A nanobody against a helical face of RcdA

The surface this nanobody covers is built mostly from helices, which display charged side chains alongside nonpolar ones. It belongs to RcdA, an HTH-type transcriptional regulator from Capillimicrobium parvum. Every structure here is a model, and every effect on binding is predicted from such models rather than measured.

The target sequence is: MEQTAGPRRRRYDPARRERIAAAAIRVIARDGIDGLTHRAVAKEADVPLGSTSYHFGDMDELLRSAVELAEALNRDVLTEILERLEPERDLAAAMAGLVEELTVRQREQLMLDYELFLAARRRPNLREAARRWVDDGRALVRRFTADDITADTVSQVFEGLLVHAVVLGEPLEAARVEPLFRRALAG

The starting nanobody is: QVQLVESGGGLVQAGGSLRLACIASGRTSSIYSMAWFRQAPGKEREFVAAIRWAGGSTYYGESVKGRFTISRDNAKNTVYLQMNRLKPEDTAVYFCAAQEGLPAGAGDERQVAFWGQGTQVTVSS

Co-folded model of the target and the binder:
Amino acid sequence: MEQTAGPRRRRYDPARRERIAAAAIRVIARDGIDGLTHRAVAKEADVPLGSTSYHFGDMDELLRSAVELAEALNRDVLTEILERLEPERDLAAAMAGLVEELTVRQREQLMLDYELFLAARRRPNLREAARRWVDDGRALVRRFTADDITADTVSQVFEGLLVHAVVLGEPLEAARVEPLFRRALAG
Amino acid sequence: QVQLVESGGGLVQAGGSLRLACIASGRTSSIYSMAWFRQAPGKEREFVAAIRWAGGSTYYGESVKGRFTISRDNAKNTVYLQMNRLKPEDTAVYFCAAQEGLPAGAGDERQVAFWGQGTQVTVSS
């Protein structure tokens, strides 16, 4: 993989660590959380088995790193999509478009996000990451609303629609859900 | 389906600069990251640089770090590779690559979903 030009030690390699965390995400998406093992991740990342143990102390640490990476990437993706939809012009239309984008075009990622979010319920060491997930989503919506209660209302409608889409396997069209966001903003 | 079209290759003197571009078209919302790889005659393909589509994090191979800069223009669905202080050892066919869907490590070409056709860069001494 990497060429070294001179003497160099591999005590800490952020690129390798992120590569392994990304592989863990792919293992979870394919096999579920119960399929997450050092061996499966090492194979997916194409690294020696000892490399995963060297960078991560145990499976809880590896899982936490995967959840944190997924959280950070999810935040970046949501921000990019929402900015493309121009919520300063019409937040209700933008939120409805975001629901359609996530449930139709980003469906695999959305399902993974909910699997990881619910996994935190049973794992106290993931609680802080789960809290950040919730808080970051609300803060993003808050940038475009008049007050905290309006932001919370819009966020709850948004999350409820996504939960139903994931559980029922049904994509949602922007036109069908936009009235819900208009009602939420009218409050 | 994503299509990648490279441009900007050519002949340049050692010490000079060159800028490559890669235009992505099709279903670009599925792109996780874009990257440049290169292959010199008789050698294995080598990772050069990558940029995450959302958030813009960048990654570089050791042989080009400090000399090359990867960037993107969201409005044009284009990724650029600015190559400065070029050396004869940089002579290669440069390929644009895209990773799709779930996160993957920078330079992990096993996770590349789409490749461009390549553009030749030749650095004369």

Residues are numbered sequentially along each chain, without an antibody numbering scheme. Each mutant is made from the best design so far, called the baseline, and compared with it.

When arginine 52 in the binder's CDR2 is changed to isoleucine, predicted binding is weakened. A long, positive side chain gives way to a branched, nonpolar one, but neither design can be placed reliably on the target, so contacts cannot explain the loss. Arg52 stays.

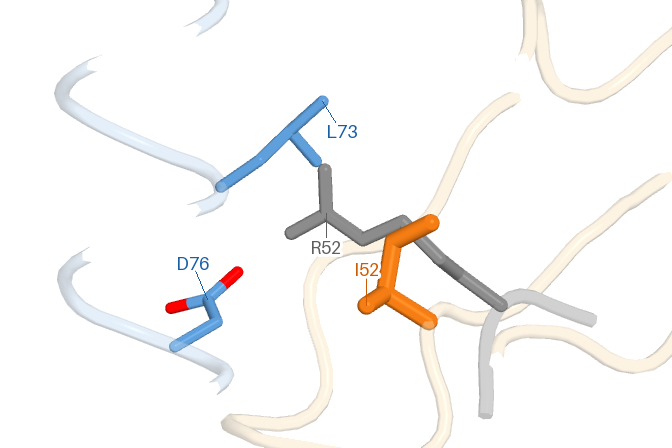
Arginine 52 (gray) to isoleucine (orange), with target Leu73 and Asp76 in blue. Each close-up shows one of several predicted models, with close polar atoms joined by dashes; the text goes by what most predictions agree on, which may be fewer bonds.

For the mutant with proline 103 changed to tyrosine, in CDR3, predicted affinity improves greatly. The binder now settles into a defined position. Tyr103 lies against target Ile25, Ala70, Leu73, Leu112 and Asp113, its side chain hydrogen-bonds to target Asn74 and Asp113, and its backbone bonds to target Arg26. Tyrosine seems to suit this pocket by offering a ring to the nonpolar walls and a hydroxyl to the polar groups. This mutant becomes the baseline.

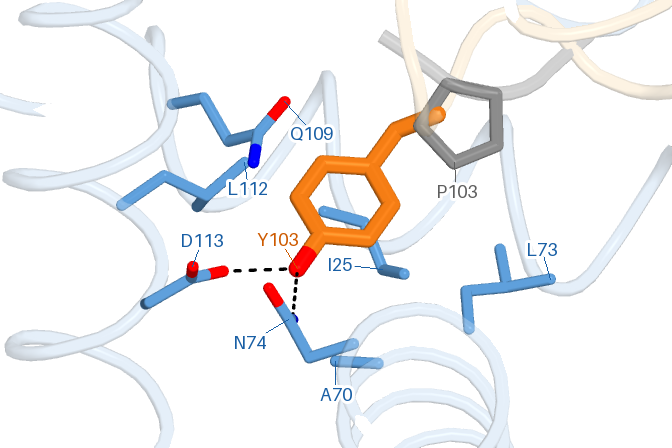
Proline 103 to tyrosine, with target Ile25, Leu73, Asn74 and Asp113.

If tyrosine 103 is changed to leucine, the baseline is expected to remain by far the better binder. The model no longer finds a dependable placement. Leucine is hydrophobic, but presumably too short to fill the pocket, and its side chain cannot form hydrogen bonds.

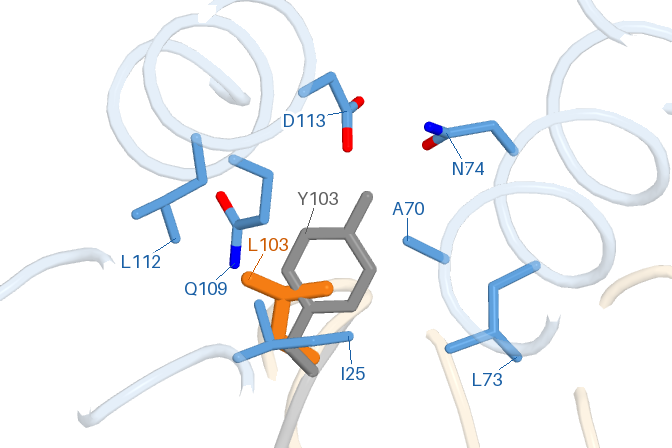
Tyrosine 103 to leucine, with target Ile25, Leu73 and Leu112.

The binder is altered by changing tyrosine 103 to phenylalanine. Its predicted grip loosens sharply. The ring keeps its nonpolar neighbors and the backbone still bonds to target Arg26, but the hydrogen bonds to target Asn74 and Asp113 vanish. Since only the hydroxyl is removed, these bonds probably supply much of tyrosine's advantage.

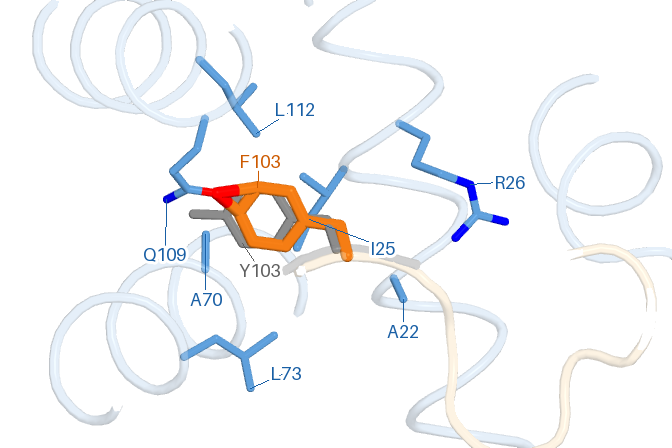
Tyrosine 103 to phenylalanine, with target Ile25, Arg26 and Leu73.

The change of tyrosine 103 to tryptophan is predicted to lower affinity. The larger ring occupies the same pocket and also leans on target Arg26, but bonds to neither target Asn74 nor Asp113. Binder Ala104 also loses its backbone bond to Arg26. The added ring surface may explain why the penalty is milder than with phenylalanine.

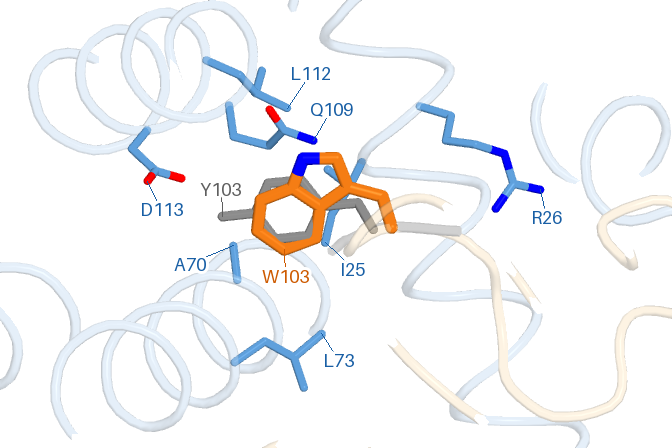
Tyrosine 103 to tryptophan, with target Arg26, Leu73 and Asp113.

With tyrosine 103 changed to glutamine, the binder falls far below the baseline in predicted affinity. Its position on the target becomes uncertain. A flexible side chain that can hydrogen-bond is apparently no substitute for a hydroxyl held on a rigid ring, and Tyr103 is retained.

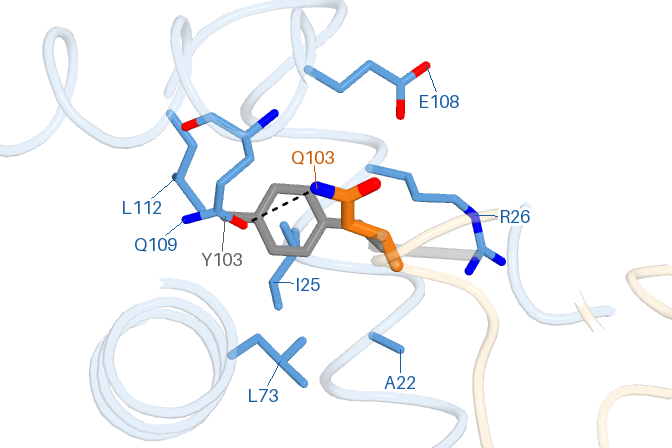
Tyrosine 103 to glutamine, with target Ile25, Arg26 and Gln109.

When alanine 54 in CDR2 is changed to lysine, predicted binding is essentially unchanged. Alanine rests against target Asp76, Val77 and Glu80, whereas lysine keeps only Val77 and Glu80. Despite the acidic surroundings, no salt bridge appears, and the change is not kept.

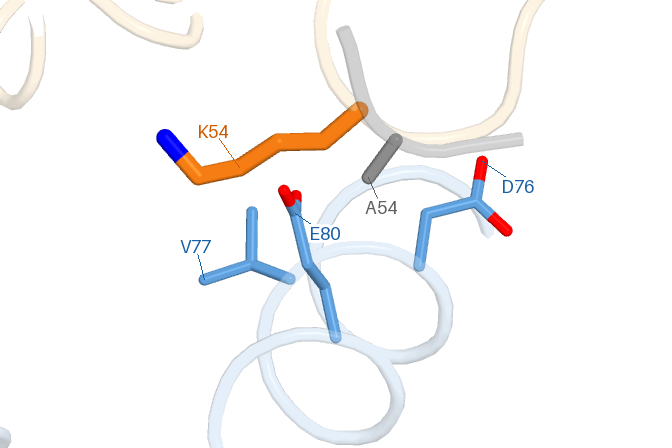
Alanine 54 to lysine, with target Asp76, Val77 and Glu80.

For the mutant with alanine 54 changed to isoleucine, computed affinity holds steady. Isoleucine meets the same target residues as alanine, while the binder's own Asn74 loses a hydrogen bond to target Glu80. This site seems to accept bulk without rewarding it, so Ala54 stays.

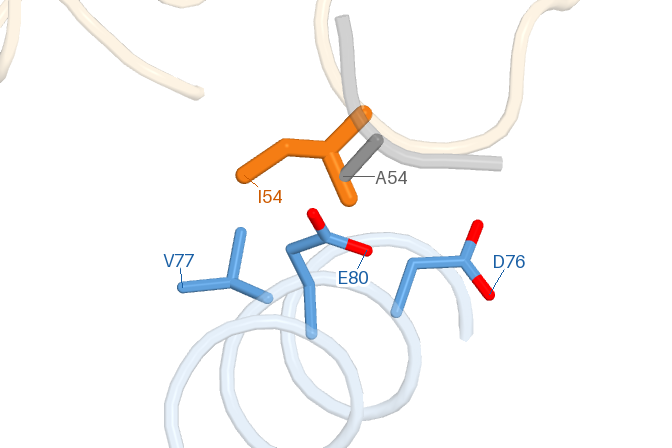
Alanine 54 to isoleucine, with target Asp76, Val77 and Glu80.

If alanine 106 in CDR3 is changed to arginine, the baseline is predicted to be much the stronger binder. Alanine only grazes target Glu18. Arginine could in principle pair with that acid, yet the mutant has no reliable placement, perhaps because the bound loop cannot accommodate so long a side chain.

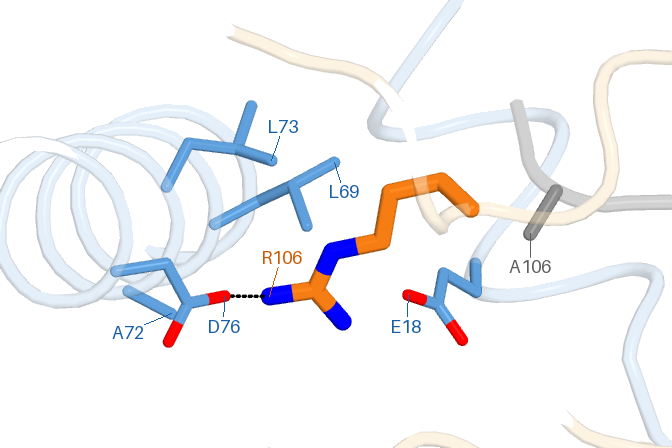
Alanine 106 to arginine, with target Glu18, Leu73 and Asp76.

The binder is altered by changing tyrosine 59, in CDR2, to histidine. Its modelled grip stays about as it was. Tyrosine lies against target Pro14, Ala15 and Glu18 and hydrogen-bonds to Glu18. The smaller histidine keeps the Ala15 contact and the hydrogen bond, which may be enough here. The baseline retains Tyr59.

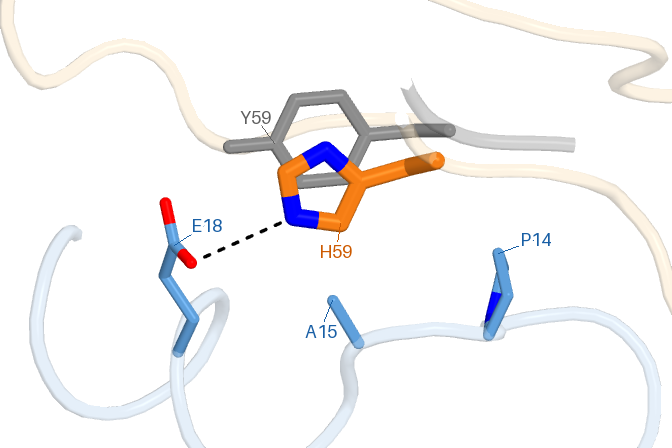
Tyrosine 59 to histidine, with target Pro14, Ala15 and Glu18.

The change of alanine 106 to proline is predicted to enhance affinity. Where alanine hardly reaches target Glu18, proline sits against both Ala15 and Glu18. Its compact ring probably adds contact without arginine's length, and may also stiffen the loop. Pro106 joins Tyr103 in the baseline.

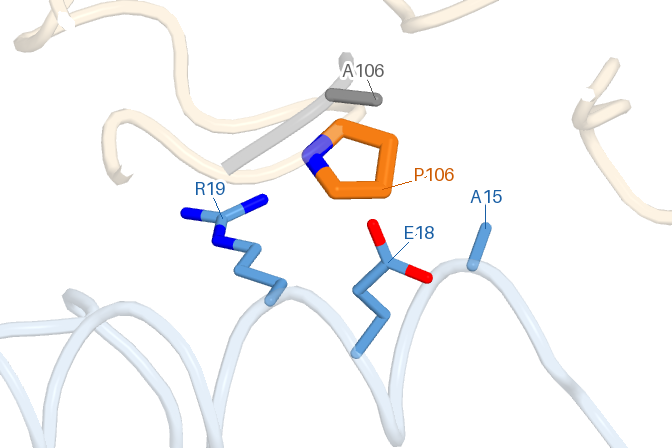
Alanine 106 to proline, with target Ala15, Glu18 and Arg19.

With arginine 27 in CDR1 changed to methionine, the binder is predicted to outperform the baseline. Arg27 brushes target Arg105, whereas methionine makes no lasting contact. Nearby, however, binder Ser29 now rests against Arg105 and hydrogen-bonds to its backbone. Removing a positive charge beside another plausibly lets the loop approach. Met27 is carried forward.

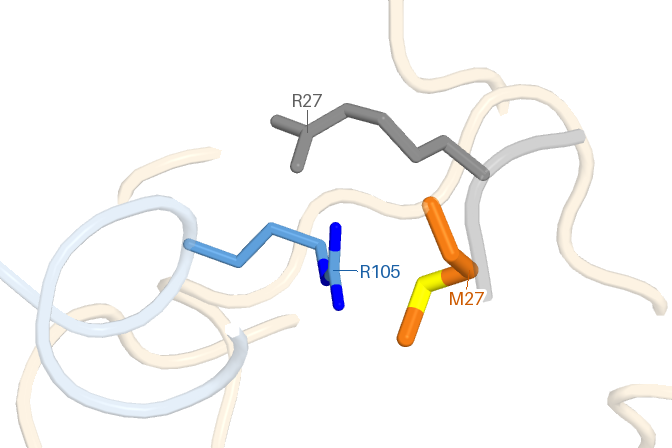
Arginine 27 to methionine, with target Arg105.

When glycine 107 in CDR3 is changed to glutamine, predicted binding weakens. The glycine backbone hydrogen-bonds to target Arg19, but glutamine loses this bond and only skims target Ala15 and Arg19. Binder Ser29 also lets go of target Arg105. The loop may need glycine's conformational freedom here, and Gly107 stays.

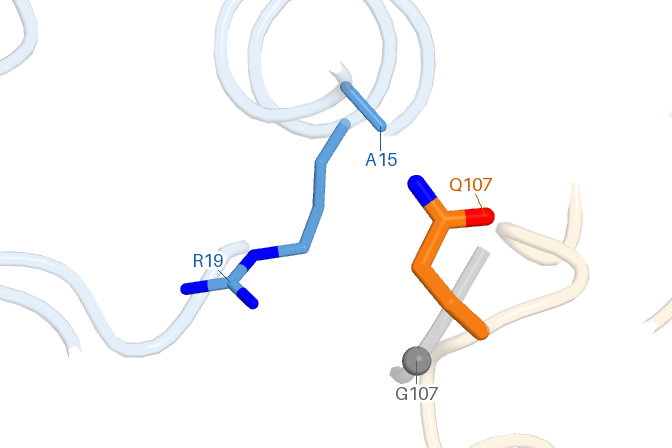
Glycine 107 to glutamine, with target Ala15 and Arg19.

For the mutant with glycine 105 changed to tyrosine, also in CDR3, predicted affinity is about the same. Glycine lightly touches target Arg19, Ala22 and Arg26, while tyrosine lies against Glu18 and Arg19 and bonds to the backbone of Ala15. Losses elsewhere may offset these gains: binder Tyr59 leaves target Ala15, and binder Leu102 loses its backbone bond to target Gln109. The change is not kept.

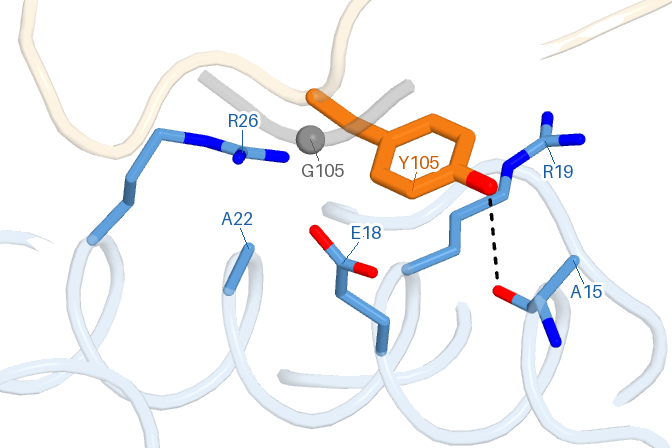
Glycine 105 to tyrosine, with target Ala15, Glu18 and Arg19.

If tyrosine 103 is changed to phenylalanine with Met27 and Pro106 now present, the baseline is expected to bind far better than the mutant. The hydrogen bonds to target Asn74 and Asp113 disappear as before, and binder Leu102 loses its contact with target Val77 and its bond to Gln109. Gains elsewhere evidently do not make the hydroxyl dispensable.

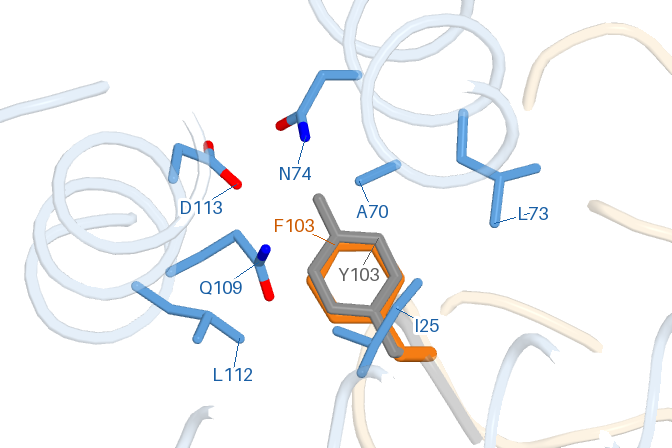
Tyrosine 103 to phenylalanine, with target Leu73, Asn74 and Asp113.

The binder is altered by changing aspartate 108, in CDR3, to asparagine. Its predicted grip loosens. Aspartate lies against target Arg19 and forms a salt bridge with Arg26, whereas asparagine makes only glancing contact with target Arg26, Glu44 and Ala45. The two side chains are similar in size, so the lost charge is the likely cause. Asp108 stays.

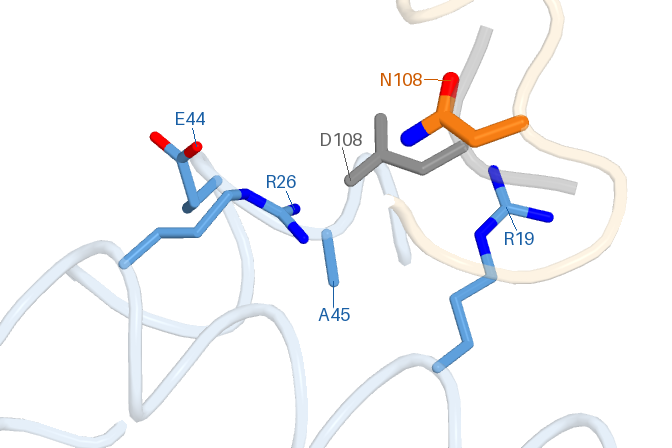
Aspartate 108 to asparagine, with target Arg19, Arg26, Glu44 and Ala45.

The best design overall combines arginine 27 to methionine, proline 103 to tyrosine and alanine 106 to proline. It is predicted to bind far better than the starting nanobody, through a confidently modelled interface.

Its sequence is: QVQLVESGGGLVQAGGSLRLACIASGMTSSIYSMAWFRQAPGKEREFVAAIRWAGGSTYYGESVKGRFTISRDNAKNTVYLQMNRLKPEDTAVYFCAAQEGLYAGPGDERQVAFWGQGTQVTVSS

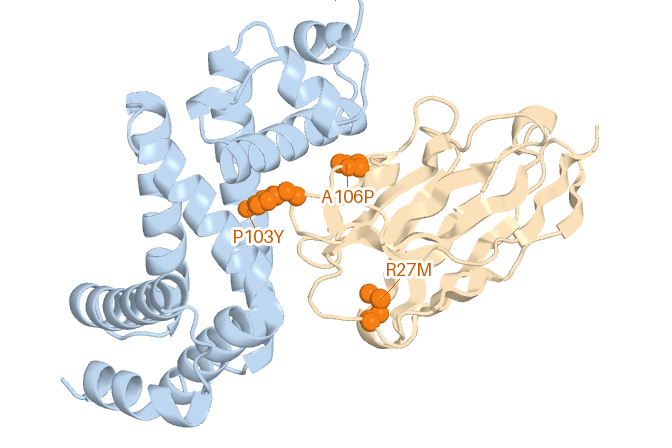
The final complex, with the target pale blue, the binder pale orange and the side chains that differ from the start as orange spheres.

Against this face of RcdA, the predictions favor a binder anchored by CDR3. Above all they favor tyrosine at binder position 103, with its ring among nonpolar residues and its hydroxyl reaching target Asn74 and Asp113. Leucine, phenylalanine, tryptophan and glutamine all fall short. Further along the loop they favor a compact proline at 106, glycine at 107 for its backbone bond to target Arg19, and a negative charge at 108 facing target Arg26. Arginine at 106, glutamine at 107 and asparagine at 108 are best avoided.

Outside CDR3, the predictions prefer arginine to isoleucine at binder position 52, which forms a salt bridge with target Glu18 in the final model. At 27, near target Arg105, they prefer neutral methionine to arginine. Binder positions 54, 59 and 105 tolerate the replacements tried, with no predicted gain in affinity.